# A nanobody against the small subunit of exodeoxyribonuclease 7

The surface this nanobody covers is made of helices and nearby loops, with many acidic side chains among hydrophobic ones. It belongs to the small subunit of exodeoxyribonuclease 7 from Actinomycetes.

Target sequence: MSDHAAPDTTVTPAELDEKVAGLSYEEARSRLVEIVAQLEQGALPLEESLALWEVGEALARRCQAWLDGARERLAAAGASAPQADETTTPSSGTDSSPEDES

Starting nanobody: QLQLVESGGGLVQPGGSLRLSCEASGFNFNVYGMGWYRQAPGKQRELVAFIIRNLIINYADSVKGRFTISRDNAKNTVYLQMNSLRPEDTAIYYCAAGYYRRGRSLRYWGKGTPVTVSS

A model of the two together, with the target as the first chain:
Amino acid sequence: MSDHAAPDTTVTPAELDEKVAGLSYEEARSRLVEIVAQLEQGALPLEESLALWEVGEALARRCQAWLDGARERLAAAGASAPQADETTTPSSGTDSSPEDES
Amino acid sequence: QLQLVESGGGLVQPGGSLRLSCEASGFNFNVYGMGWYRQAPGKQRELVAFIIRNLIINYADSVKGRFTISRDNAKNTVYLQMNSLRPEDTAIYYCAAGYYRRGRSLRYWGKGTPVTVSS
């Protein structure tokens, strides 16, 4: 009976990151844009602005992680050495395989 | 005085519906994220759904598509609409309010409202 107003419970800093981890890049970005717009209006009390800022930082980390992964995939794809289109006219009996030049 | 008062629990047949309500007072409702947790006998309390400023809404996998969380900031109230109830949804449902601040976070609990799904 006396336990309906429970004592406070400490929540770890990682909880926000876990709550946004399931969002796609587009979902996280959309929410981040909404948060930035609210903060830029300047109408929120300080405590509400700080709480909202913490959520925005978690969303930004989510977006950044996705972008970093995408850049790594593009860099890996650009390392391939396409051959066919470049060799319409071999300049030296290209034995045509500069493959191992790398 | 921070208070969370749940209501809407009860006995319902499988396939039925209930709507839980949690009225909050004594704190800035707009600063806190709100959620519903449940605890079945002999089990740990588990997250069912949470909502942060109507921007971030999430559900436990076991209730997706059947439960809907919402909040009415004008009434300082959070709701859980529970449809297609199953016996495994039987538990005490707790409203919770919390937020993260750098270095410390606080979470408060209501006293719970029992939900029994049984024929």

All structures and binding effects here are predictions, and experiments might show something different. Each round mutates the best design so far, called the reference. Numbering runs sequentially along each chain, with no antibody scheme, and residues are the binder's unless marked as the target's.

## Round 1: R102P

R102 lies in CDR3, and its partners are unknown because the starting design cannot be placed reliably on the target. With proline, the modelled interaction gets weaker. The placement stays uncertain, so no contacts explain the loss.

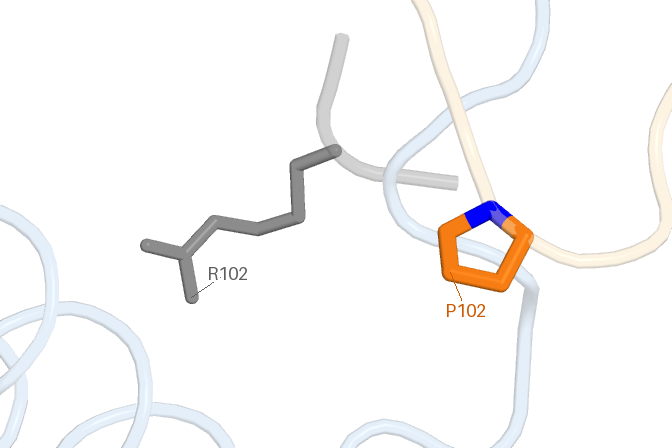
R102P, with the old binder laid onto the new pose, shows the old side chain in gray and the new in orange, while target residues, otherwise blue, are too distant to draw. Throughout, dashed lines are the polar contacts of just the one model drawn; some don't hold up in repeat predictions, and the text doesn't count them.

## Round 2: F50W

F50, in CDR2, likewise has no assignable partner. The modelled interaction strengthens, and this design becomes the reference. W50 rests against target K19, where its larger ring may offer more surface to the lysine's aliphatic stem.

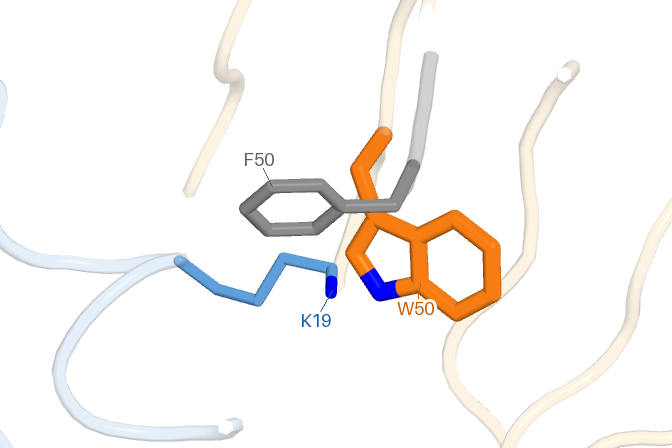
F50W is shown with target K19.

## Round 3: G98E/R102P

In CDR3, G98 has no consistent contact, while R102 makes a backbone hydrogen bond to target E54. The pair makes the modelled interaction much stronger and is carried forward.

E98 forms a salt bridge with target K19 and touches target V11, while P102 lies against target L50 and E54. Y37, L47 and N58 gain contacts too, although N28 and R107 lose polar ones. Pairing the lysine's charge plausibly anchors the interface, but neither mutation is tested alone on this background.

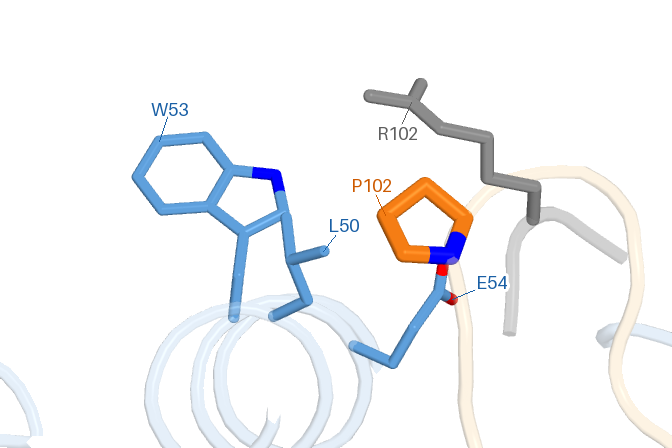
R102P is shown with target L50, W53 and E54.

## Round 4: W50E/I52F/Y100E

W50 touches target K19, I52 touches target V55, and CDR3's Y100 sits among target L16, A51, E54 and V55. The modelled interaction becomes far weaker, and no reliable pose remains. Two aromatic rings give way to negative charges facing an acidic target, a likely cost, though I52F may contribute.

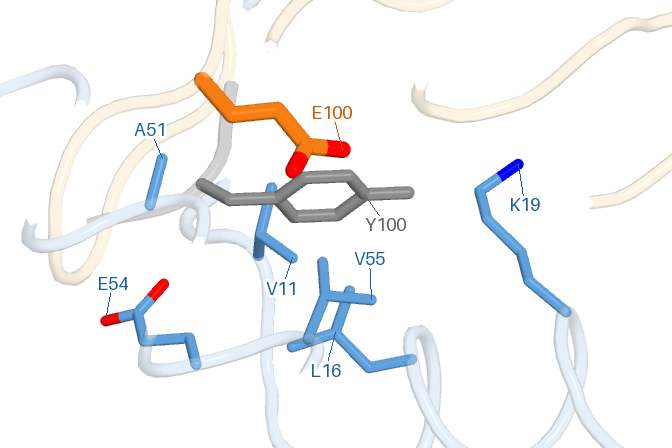
Y100E is shown with target L16, A51, E54 and V55.

## Round 5: L55Y

L55, in CDR2, leans on target E34 and I35. Tyrosine leaves the modelled interaction about the same and is not kept. It contacts target R31 and hydrogen-bonds to target Q38, but R53 loses its salt bridge and I56 its hydrophobic contacts, perhaps cancelling the gain.

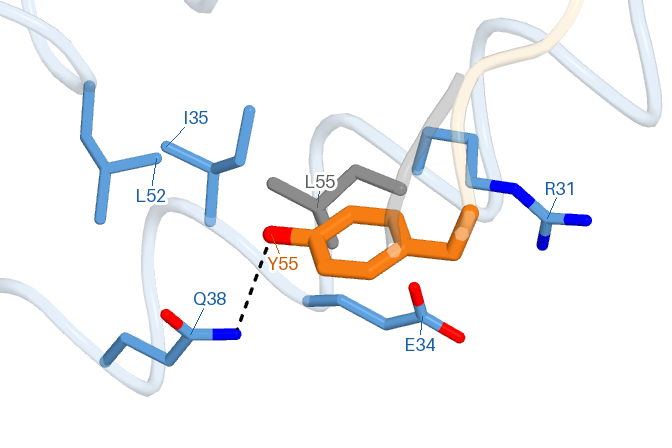
L55Y is shown with target R31, E34, I35 and Q38.

## Round 6: L55I/N58D/L106E

L55 meets target E34 and I35, N58 hydrogen-bonds to the backbone of target E18, K19 and G22, and CDR3's L106 grazes the target's N-terminal loop. Together the mutations weaken the modelled interaction.

I55 contacts target R31 and I35, E106 stays peripheral, and D58 loses the hydrogen bonds. Aspartate lacks the amide that donates to backbone carbonyls, making it the likeliest cause.

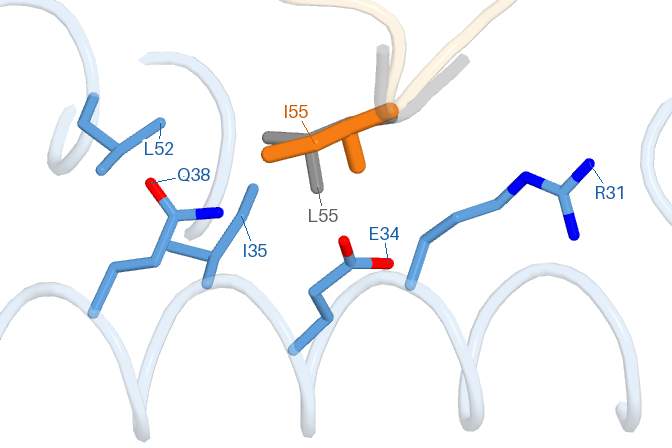
L55I is shown with target R31, E34 and I35.

## Round 7: N58D/P102R

N58 holds the target backbone from CDR2, and P102 covers target L50 and E54. The modelled interaction is weaker. In a shifted pose, D58 touches target L23 and R102 regains its backbone bond to target E54. The missing amide is again suspect, although losing proline's rigidity could also matter.

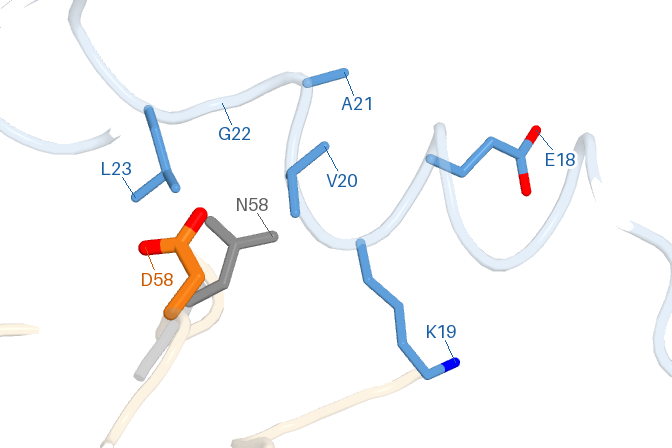
N58D is shown with target E18, K19, G22 and L23.

## Round 8: N28S/Y99L/S105T

N28 in CDR1 brushes target E48. In CDR3, Y99 hydrogen-bonds to target E47, and S105 pairs backbone to backbone with target V11. The result is a weaker modelled interaction.

S28 gains a hydrogen bond to target E48, but L99 keeps only packing and T105 scarcely reaches target V11. The lost CDR3 bonds may outweigh the new one.

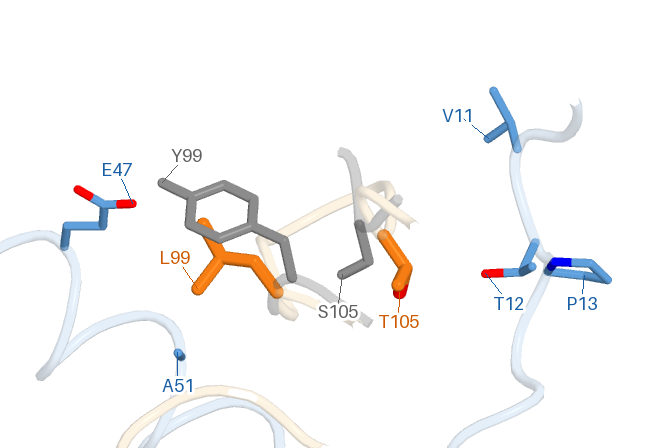
S105T and Y99L are shown with target V11, T12, P13, E47 and A51.

## Round 9: N58W/R107Q

N58 bonds to the target backbone, while CDR3's R107 makes a backbone bond with target T9 and a salt bridge with target E15. The modelled interaction weakens sharply.

The pose moves, leaving W58 only skimming target K19 and G22. Q107 hydrogen-bonds to target T9 but cannot form the salt bridge. Disturbing both polar anchors probably explains the size of the loss.

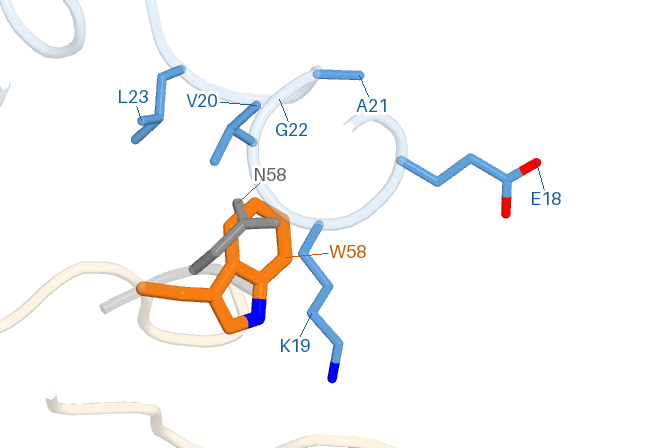
N58W is shown with target E18, K19 and G22.

## Round 10: I57L/P102Y

I57 in CDR2 just reaches target L23, and P102 rests on target L50 and E54. Here the modelled interaction loses strength. L57 gains contacts with target V20, V55 and L59, but I56 loses target V20 and Y102 hardly engages. The new packing seems to come at the expense of existing contacts.

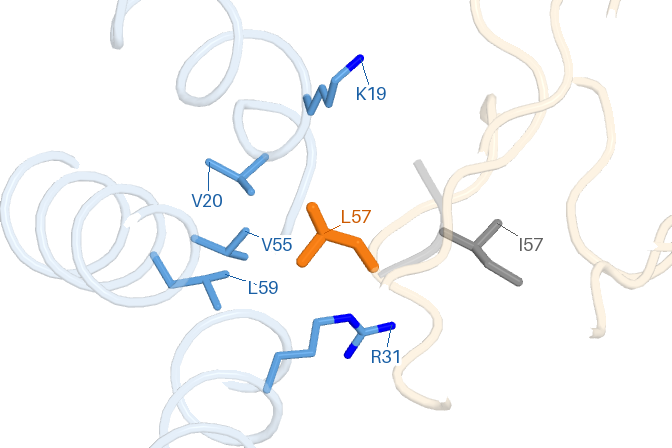
I57L is shown with target V20, R31, V55 and L59.

## Round 11: L55Q

Glutamine replaces the leucine lying against target E34 and I35. The modelled interaction is essentially unchanged, so the reference stays. Q55 trades that packing for a backbone hydrogen bond to target R31, suggesting that this position need not be hydrophobic.

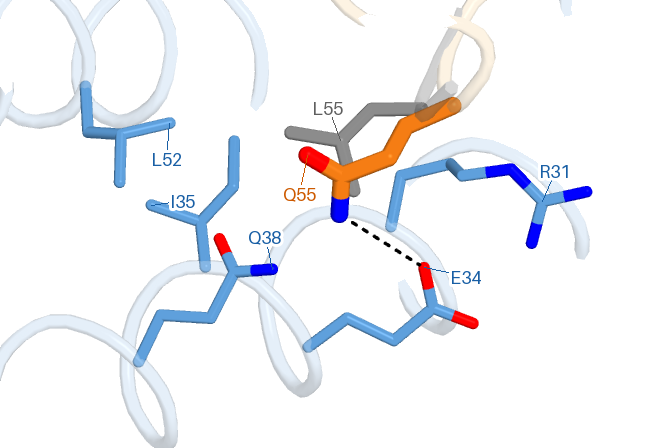
L55Q is shown with target R31, E34 and I35.

## Round 12: V31L/L106Y

V31 in CDR1 contacts target E47 and E48, while L106 skims the target's N-terminal loop. The modelled interaction holds steady, and neither mutation is kept. L31 has the same partners and Y106 remains marginal, so the added bulk apparently finds little to do.

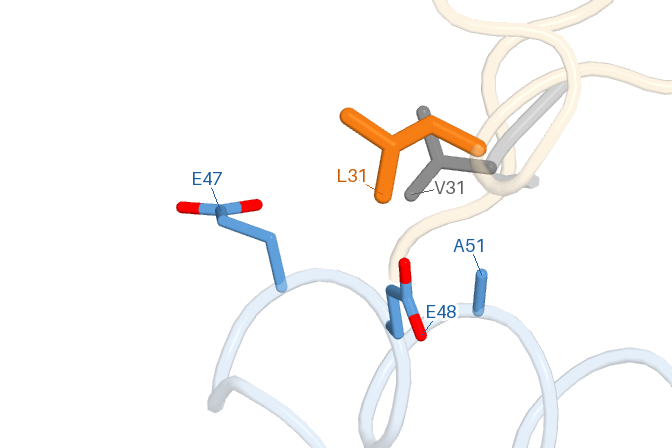
V31L is shown with target E47, E48 and A51.

## Round 13: W50F/Y100F

W50 lies against target K19, and Y100 against target L16, A51, E54 and V55. A much weaker modelled interaction follows.

F50 still touches target K19, but F100 now meets target E15 and L16, leaving its other partners. Even conservative aromatic swaps can be costly. Round 2 suggests that losing tryptophan contributes, while the tyrosine's share is unresolved.

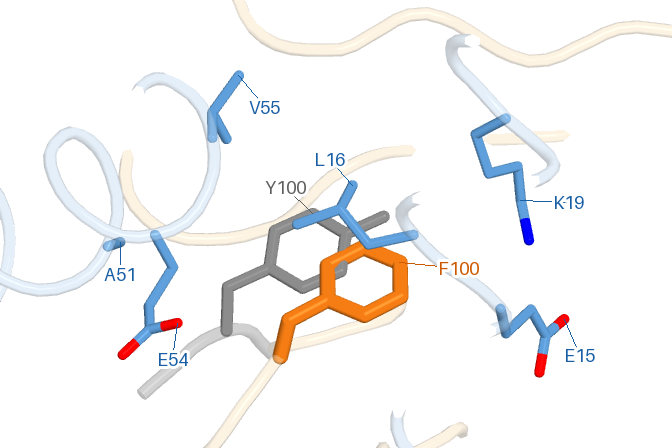
Y100F is shown with target E15, L16, A51, E54 and V55.

## Round 14: S105H

S105 touches target V11 and bonds to its backbone. Histidine makes little difference to the modelled interaction and is not retained. It keeps that bond and adds contacts with target P13, L16 and E54. Possibly offsetting these, E98 leaves target V11 and approaches the like charge of target E15.

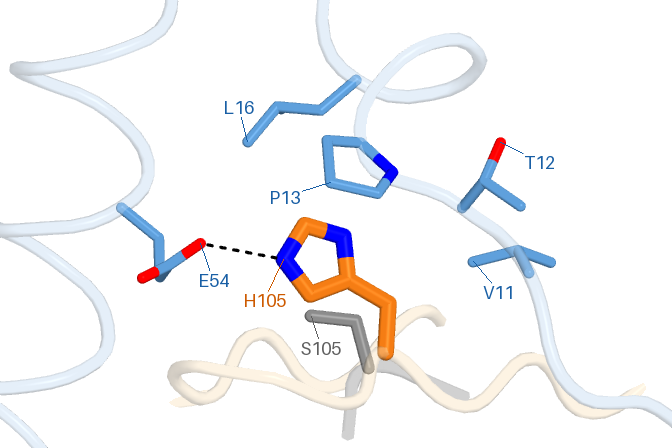
S105H is shown with target V11, P13, L16 and E54.

## Round 15: R53M/L106Y

R53 in CDR2 forms a salt bridge with target E48 and touches target L52, while L106 sits at the interface's edge. The modelled interaction gets weaker.

M53 keeps only the packing, and Y106 meets target P7. Since L106Y is part of a neutral pair in round 12, the lost charge is the more likely cause.

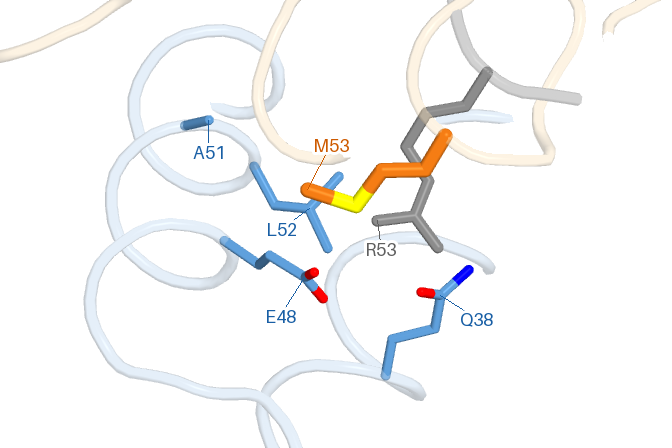
R53M is shown with target E48 and L52.

## Round 16: I56L

I56 in CDR2 sits against target V20 and L59. Its isomer weakens the modelled interaction. L56 contacts target R31 instead, and Y37, L47 and I52 lose contacts. This hydrophobic patch appears sensitive to where the side chain branches.

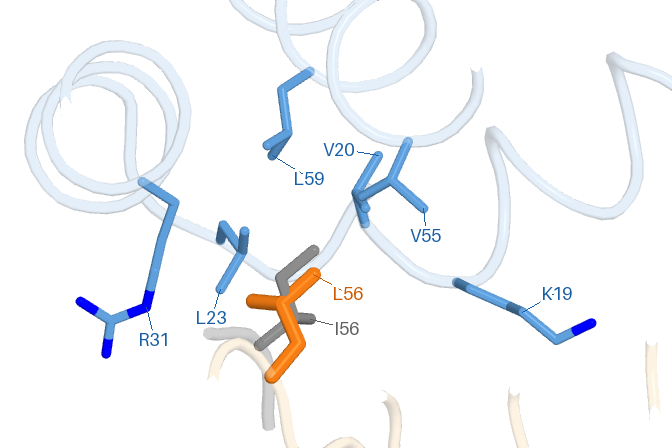
I56L is shown with target V20, R31 and L59.

## Round 17: L55Y/Y99R/L106E

In the reference, still that of round 3, L55 touches target E34 and I35, Y99 hydrogen-bonds to target E47, and L106 grazes the target's N-terminal loop. The modelled interaction grows stronger, and all three mutations are kept.

R99 forms a salt bridge with target E47, Y55 rests on target R31, and E106 remains marginal. Framework W109 gains a hydrogen bond to the backbone of target D8. L55Y is neutral alone, so the new charge pair is a plausible explanation, but no variant isolates it.

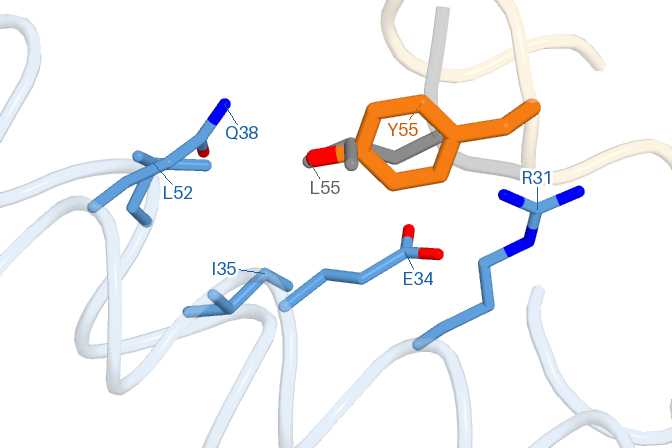
L55Y is shown with target R31, E34 and I35.

## Round 18: N30K

N30 in CDR1 lies against target E48. The modelled interaction stays about level, and the reference stands. K30 makes only glancing contact with that glutamate and no salt bridge, so a nearby opposite charge seems insufficient.

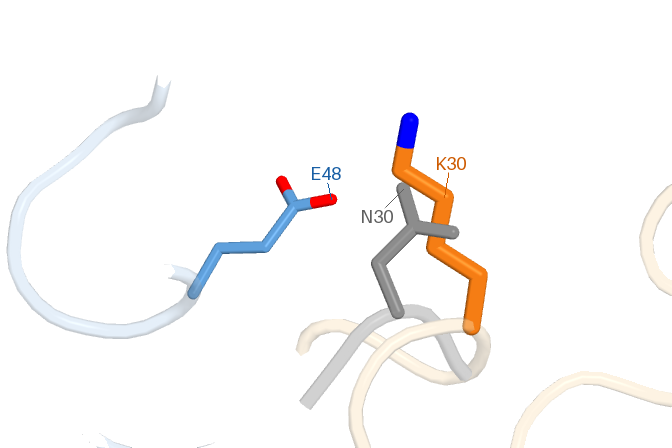
N30K is shown with target E48.

## What this target wants from a binder

The best design comes from round 17 and carries F50W/L55Y/G98E/Y99R/R102P/L106E. Its modelled interaction is far stronger than the starting design's, and its interface is confidently predicted.

Final nanobody: QLQLVESGGGLVQPGGSLRLSCEASGFNFNVYGMGWYRQAPGKQRELVAWIIRNYIINYADSVKGRFTISRDNAKNTVYLQMNSLRPEDTAIYYCAAERYRPGRSERYWGKGTPVTVSS

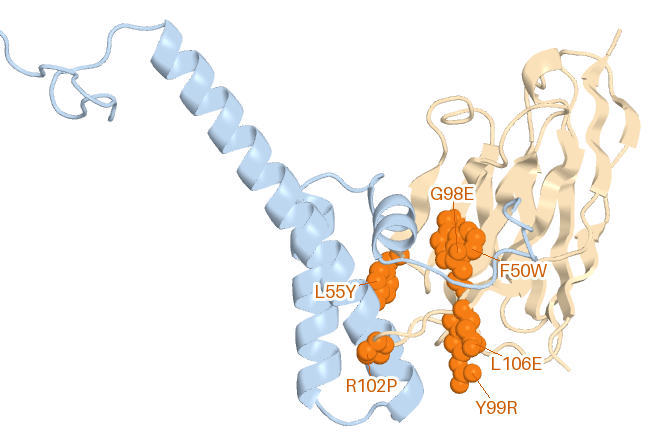
The final complex shows the target in pale blue, the binder in pale orange and the side chains changed from the start as orange spheres.

The predictions favor surrounding target K19 with tryptophan at 50, glutamate at 98 and framework Y37 and L47, while the amide of N58 bonds to the neighboring target backbone. They favor arginines at 53, 99 and 107, paired with target E48, E47 and E15 respectively. I56, Y100 and P102 supply closely fitted packing, and the backbones of S105 and R107 hold the target's N-terminal loop. Among these, only W50 and I56 are supported by single mutations; the rest are inferred from combinations and contacts.

Positions 30, 31, 55, 105 and 106 each tolerate some change. The predictions argue against combinations that put acids or phenylalanines at 50 and 100, replace N58, or remove the charge at 53 or 107, and against leucine at 56. Extra contacts seem to help little when they displace those already in place.